The target is a GrdX family protein from Zhenpiania hominis: MCYMIITNNPEVERYVKRKKKQFIVSKRNGTVKEVVMETRRLLMEGWSLVCDPLGGRKERANPYLTVVVGRNGTLESITCDVLRVEQLLDIYYRNRSYLEGLSERQRMDYSAIDCSLTCGALDKL

The starting binder is a nanobody, numbered sequentially along its chain: QVQLVESGGGLVQAGGSLRLSCAASGSDTSGYLMGWYRQAPGKQRELVAAILTDSRTKYADSVKGRFTLSRDNAKNTVYLQMNSLKPEDTAVYYCNVILGRRYWGQGTQVTVSS

All structures and binding effects here are computed estimates, which only experiments could confirm.

## Position 31

For binding to the target, Gly31→Val is predicted to be strongly detrimental. This CDR1 glycine hydrogen-bonds through its backbone to the target's Arg40, and the variant cannot be placed reliably. Valine branches close to the backbone, which may distort the loop.

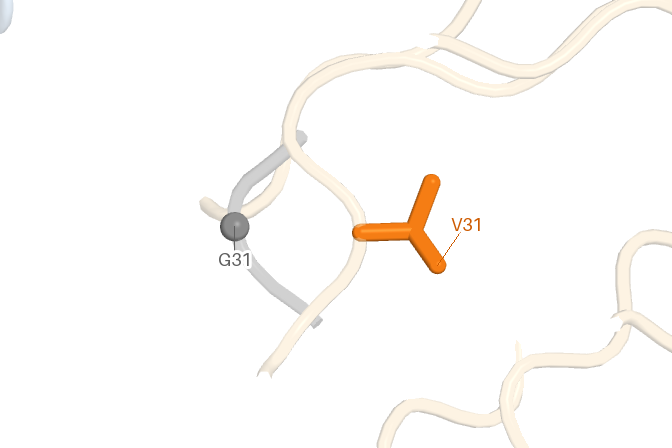
Gly31→Val overlaid on the parent pose, old side chain gray and new orange, with no target residue (otherwise blue) near enough to draw. The close-ups each come from a single predicted structure, whose polar contacts are dashed; the text follows the consensus of the predictions, so the two can differ.

## Position 58

In terms of predicted binding, Lys58→Ile is a large step backward from the parent sequence. The CDR2 lysine lies against the target's Met44 and Ile78, while isoleucine yields no dependable complex. Perhaps the site needs a longer, more flexible chain with a polar tip.

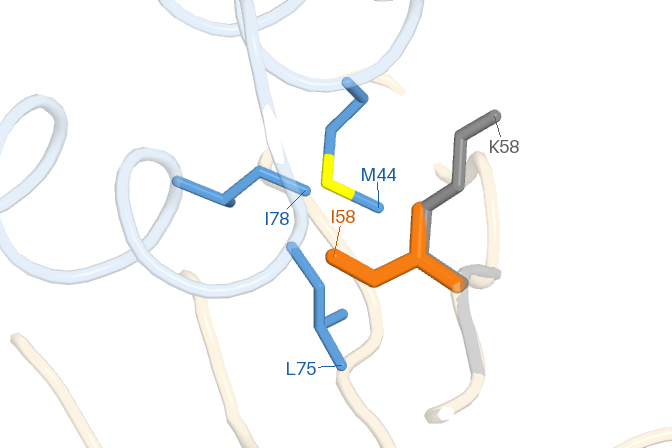
Lys58→Ile on the parent pose, with target Met44, Leu75 and Ile78.

## Position 100

Introduced into this binder, Gly100→Ser is a major setback for predicted binding. This CDR3 glycine only grazes the target's Leu83, Glu86, Gln87 and Asp90, yet serine leaves the binding mode uncertain. Space may be tight, or the loop may need glycine's flexibility.

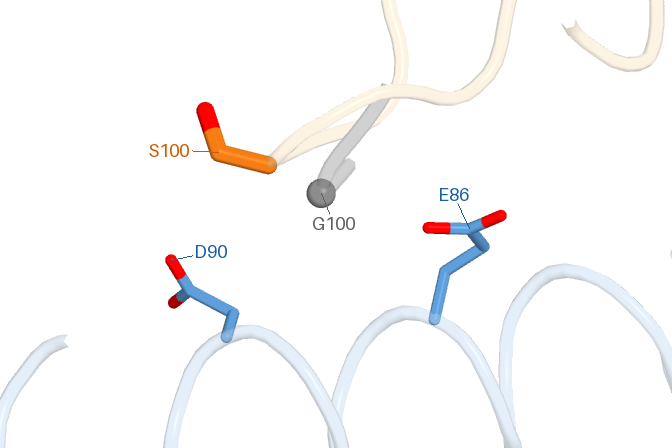
Gly100→Ser on the parent pose, with target Glu86 and Asp90.

## Positions 59, 98, 100 and 102

For binding, Tyr59→His + Ile98→His + Gly100→Ala + Arg102→Ser is computed to be highly detrimental. In CDR3, Ile98 rests on the target's Thr79, Val82, Leu83 and Glu86, and Arg102 hydrogen-bonds to Thr79. CDR2's Tyr59 merely brushes target Leu75. No convincing complex emerges. Histidine may suit the largely nonpolar patch poorly, but we cannot separate the four effects.

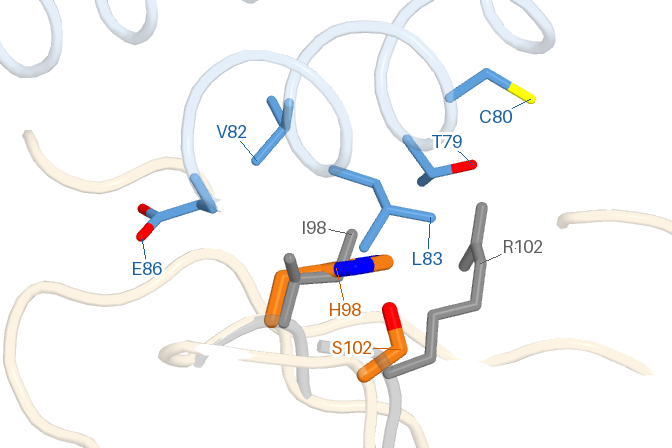
Ile98→His + Arg102→Ser on the parent pose, with target Thr79, Cys80, Val82, Leu83 and Glu86.

## Position 102

In terms of modelled binding, Arg102→Leu falls far behind the parent sequence. Besides its hydrogen bond, the arginine leans on the target's Thr79 and Leu83. With leucine, the nanobody has no well-defined placement, suggesting that this spot prefers a long side chain with a polar end.

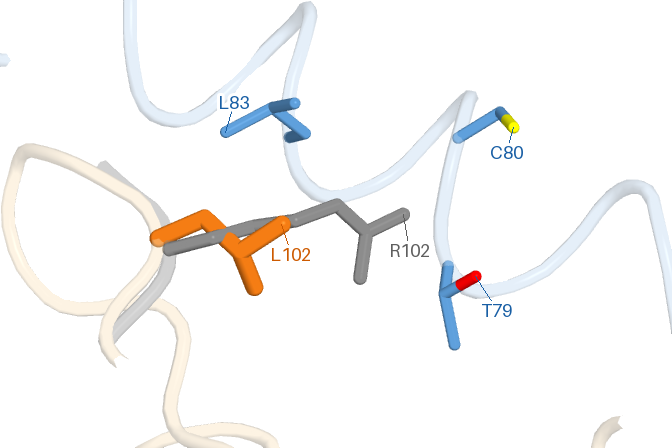
Arg102→Leu on the parent pose, with target Thr79, Cys80 and Leu83.

## Position 58 again

Introduced into this binder, Lys58→Arg is a predicted improvement for binding. Arginine keeps lysine's contacts with the target's Met44 and Ile78 and adds a hydrogen bond to the Met44 backbone. Its longer reach and broader polar head plausibly help. This variant becomes the parent sequence.

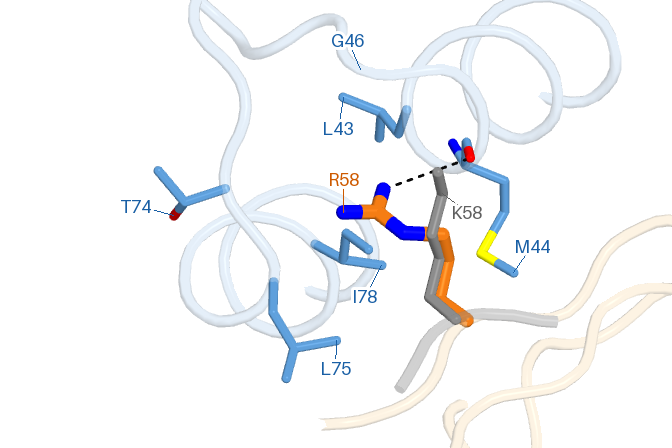
Lys58→Arg with target Leu43, Met44, Gly46, Thr74, Leu75 and Ile78.

## Position 51

For binding to the target, Ile51→Tyr is expected to be very detrimental. The CDR2 isoleucine hardly reaches the target's Met44, so contacts do little to explain why the variant finds no reliable fit. A bulky ring might disturb the nanobody's own packing.

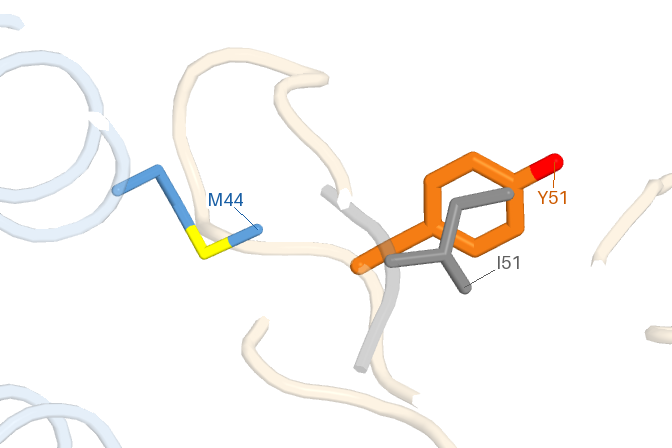
Ile51→Tyr on the parent pose, with target Met44.

## Positions 52, 56, 100 and 102

In terms of predicted binding, Leu52→Asp + Arg56→Tyr + Gly100→Pro + Arg102→Tyr is a long step backward. In CDR2, Leu52 covers the target's Arg40 and Met44, and Arg56 forms a salt bridge with target Glu45. The variant has no trustworthy pose. Charge beside Met44 or a rigid proline in CDR3 could each be costly, but neither is tested alone.

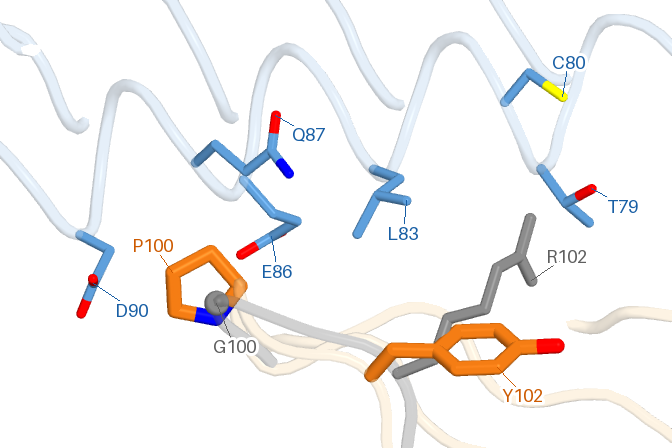
Arg102→Tyr + Gly100→Pro on the parent pose, with target Thr79, Cys80, Leu83, Glu86, Gln87 and Asp90.

## Position 31 again

Introduced into this binder, Gly31→Asn is a neutral change for predicted binding. The backbone hydrogen bond to the target's Arg40 survives, and the side chain adds no contact. Asparagine adopts glycine-like backbone shapes more readily than valine, which may explain their different outcomes. The parent sequence keeps glycine.

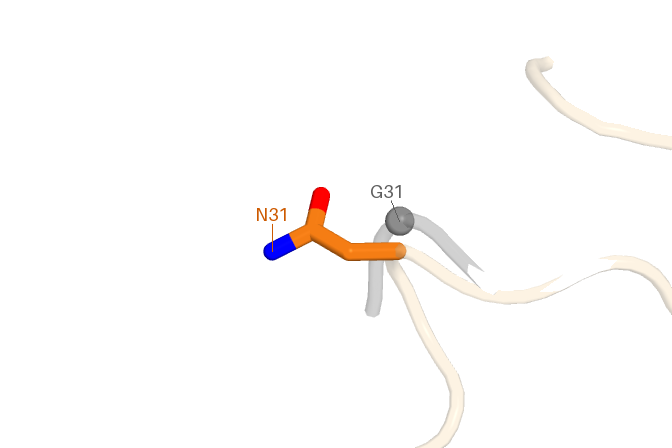
Gly31→Asn, with no target residue close enough to draw.

## Position 100 again

For binding, Gly100→Lys is predicted to be severely detrimental. The target's Glu86 and Asp90 lie near the glycine and look like partners for a positive charge, yet no credible complex forms. Since little serine also fares badly, the problem is probably the loss of glycine itself.

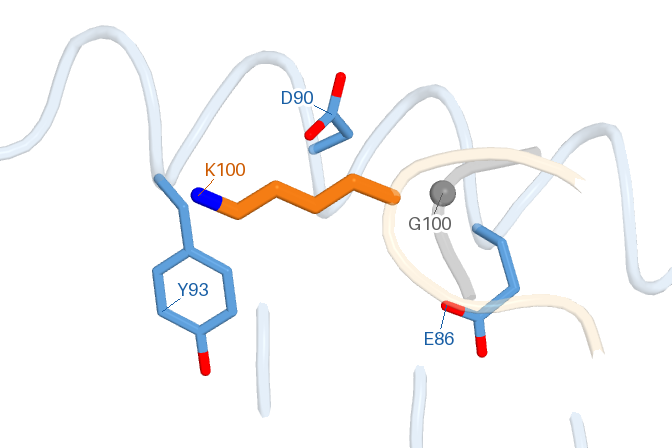
Gly100→Lys on the parent pose, with target Glu86, Asp90 and Tyr93.

## Position 56

In terms of computed binding, Arg56→Leu is an improvement over the parent sequence. Arginine pairs with the target's Glu45 but also crowds the positively charged Arg41. Leucine nestles against both without any charge. Relieving that repulsion seems to be worth more than the salt bridge, and we carry Leu56 forward.

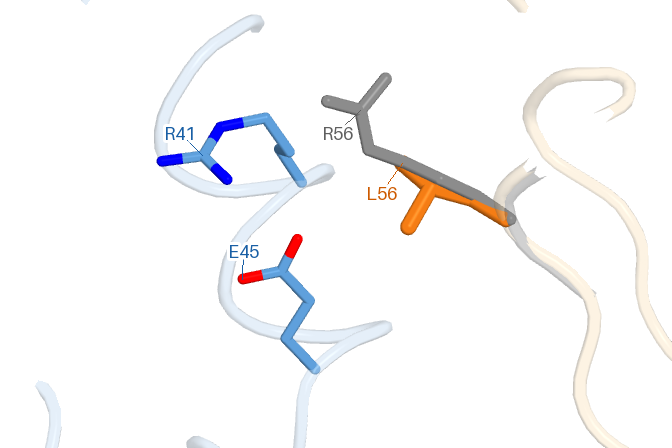
Arg56→Leu with target Arg41 and Glu45.

## Positions 32, 51, 56 and 102

Introduced into this binder, Tyr32→Gln + Ile51→Tyr + Leu56→Trp + Arg102→Ile is a severe setback for predicted binding. It removes the CDR1 ring that sits on the target's Glu86, adds bulk by target Arg41 and Glu45, and gives up Arg102's hydrogen bond. The resulting pose is unreliable. Ile51→Tyr does comparable damage alone, so we learn little about the others.

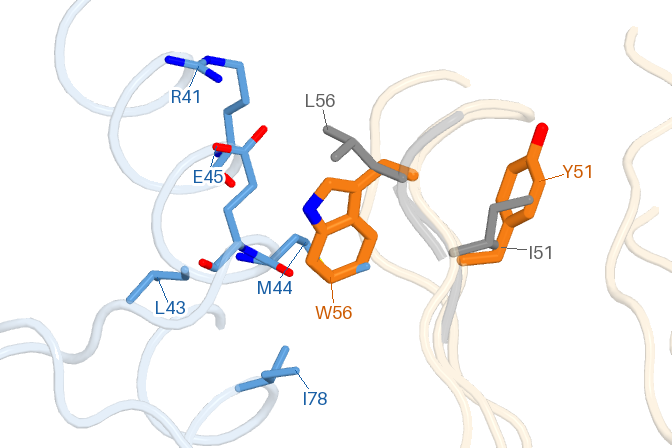
Leu56→Trp + Ile51→Tyr on the parent pose, with target Arg41, Leu43, Met44, Glu45 and Ile78.

## Positions 29, 98, 99 and 102

For binding to the target, Thr29→Leu + Ile98→Met + Leu99→Met + Arg102→Gln is predicted to be beneficial. Met98 stays on the target's Thr79, Val82 and Leu83 but leaves Glu86. Gln102 holds onto Leu83 without the hydrogen bond to Thr79, so that bond is dispensable here. Positions 29 in CDR1 and 99 in CDR3 make no lasting contact before or after.

Elsewhere, the binder's Tyr32 gains packing against target Arg40, and framework residues Tyr37 and Leu47 gain it against Thr79 and Ile78, respectively. The interface may be settling more snugly, though no single replacement can take the credit. All four enter the parent sequence.

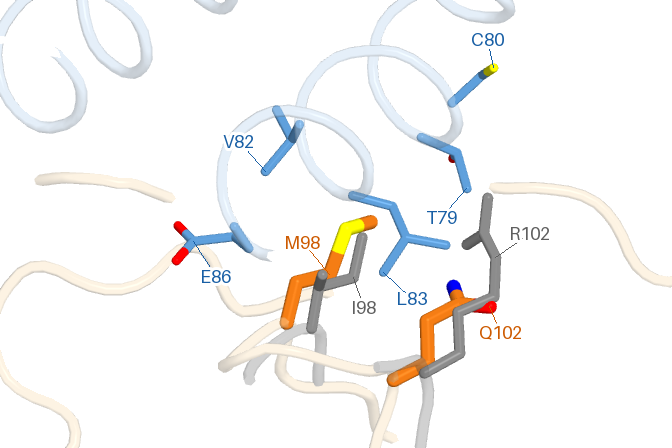
Ile98→Met + Arg102→Gln with target Thr79, Cys80, Val82, Leu83 and Glu86.

## Position 57

In terms of predicted binding, Thr57→Val is neither a gain nor a loss. These similarly shaped side chains both just skim the target's Met44 from CDR2, so the hydroxyl appears to matter little. Threonine stays.

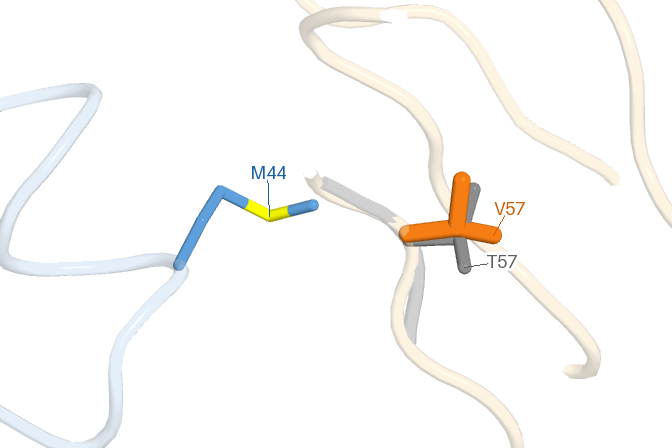
Thr57→Val with target Met44.

## An aromatic ring at position 56

Introduced into this binder, Leu56→Tyr is a setback for modelled binding. In the current parent sequence, leucine touches the target's Arg41, Met44 and Glu45. Tyrosine keeps Arg41 and Glu45 but loses Met44, perhaps because its flat ring fits less closely. We retain leucine.

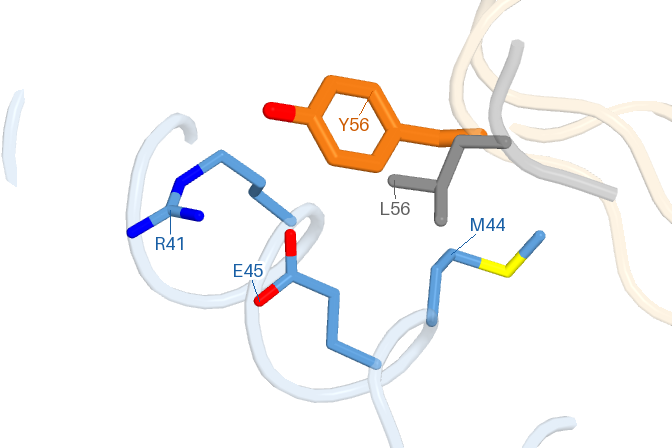
Leu56→Tyr with target Arg41, Met44 and Glu45.

## An isomer at position 56

For binding, Leu56→Ile is predicted to be neutral. Isoleucine meets the target's Arg41 and Met44 but misses Glu45, and the binder's Leu52 slips off Met44. Despite these shifts, either compact aliphatic side chain seems to serve. The parent sequence is unchanged.

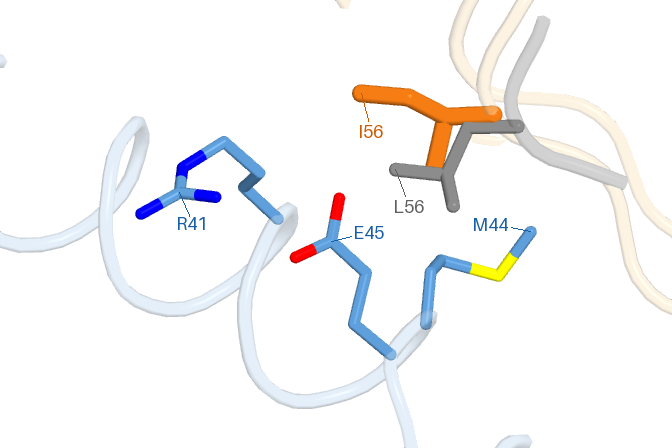
Leu56→Ile with target Arg41, Met44 and Glu45.

## What the target wants

The best design carries Thr29→Leu + Arg56→Leu + Lys58→Arg + Ile98→Met + Leu99→Met + Arg102→Gln. It is predicted to bind far better than the starting nanobody, with a confidently modelled interface.

Its sequence is: QVQLVESGGGLVQAGGSLRLSCAASGSDLSGYLMGWYRQAPGKQRELVAAILTDSLTRYADSVKGRFTLSRDNAKNTVYLQMNSLKPEDTAVYYCNVMMGRQYWGQGTQVTVSS

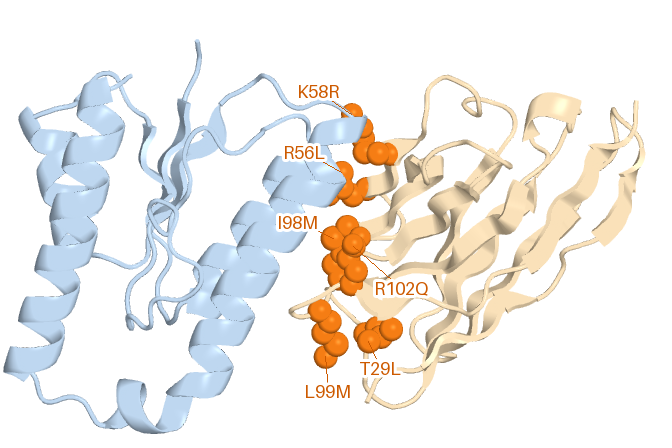
The final complex, target pale blue and binder pale orange, with side chains that differ from the start as orange spheres.

The predictions favor nonpolar coverage of two helical stretches of the target. On the first, Met44 is surrounded by the binder's Leu33, Ala50, Leu52, Leu56 and Arg58, while Arg40 meets Tyr32, Leu52 and the Gly31 backbone. Position 56 does best with leucine or isoleucine, rather than an aromatic ring or a positive charge beside target Arg41. Position 58 favors long, flexible arginine, although the final model shows only its packing on Met44 and Ile78, without the earlier hydrogen bond.

On the second stretch, the binder's Leu47 covers Leu75 and Ile78, Tyr37 hydrogen-bonds to Thr79, and Tyr32 rests on Glu86. A nonpolar Met98 spans Thr79, Val82 and Leu83, with Gln102 alongside Leu83. The evidence for these last two comes from a combined variant, and the other three are never varied alone.

Finally, the predictions favor keeping the binder's Gly100 and Ile51, however slight their contacts, and avoiding valine at 31, isoleucine at 58 and leucine at 102.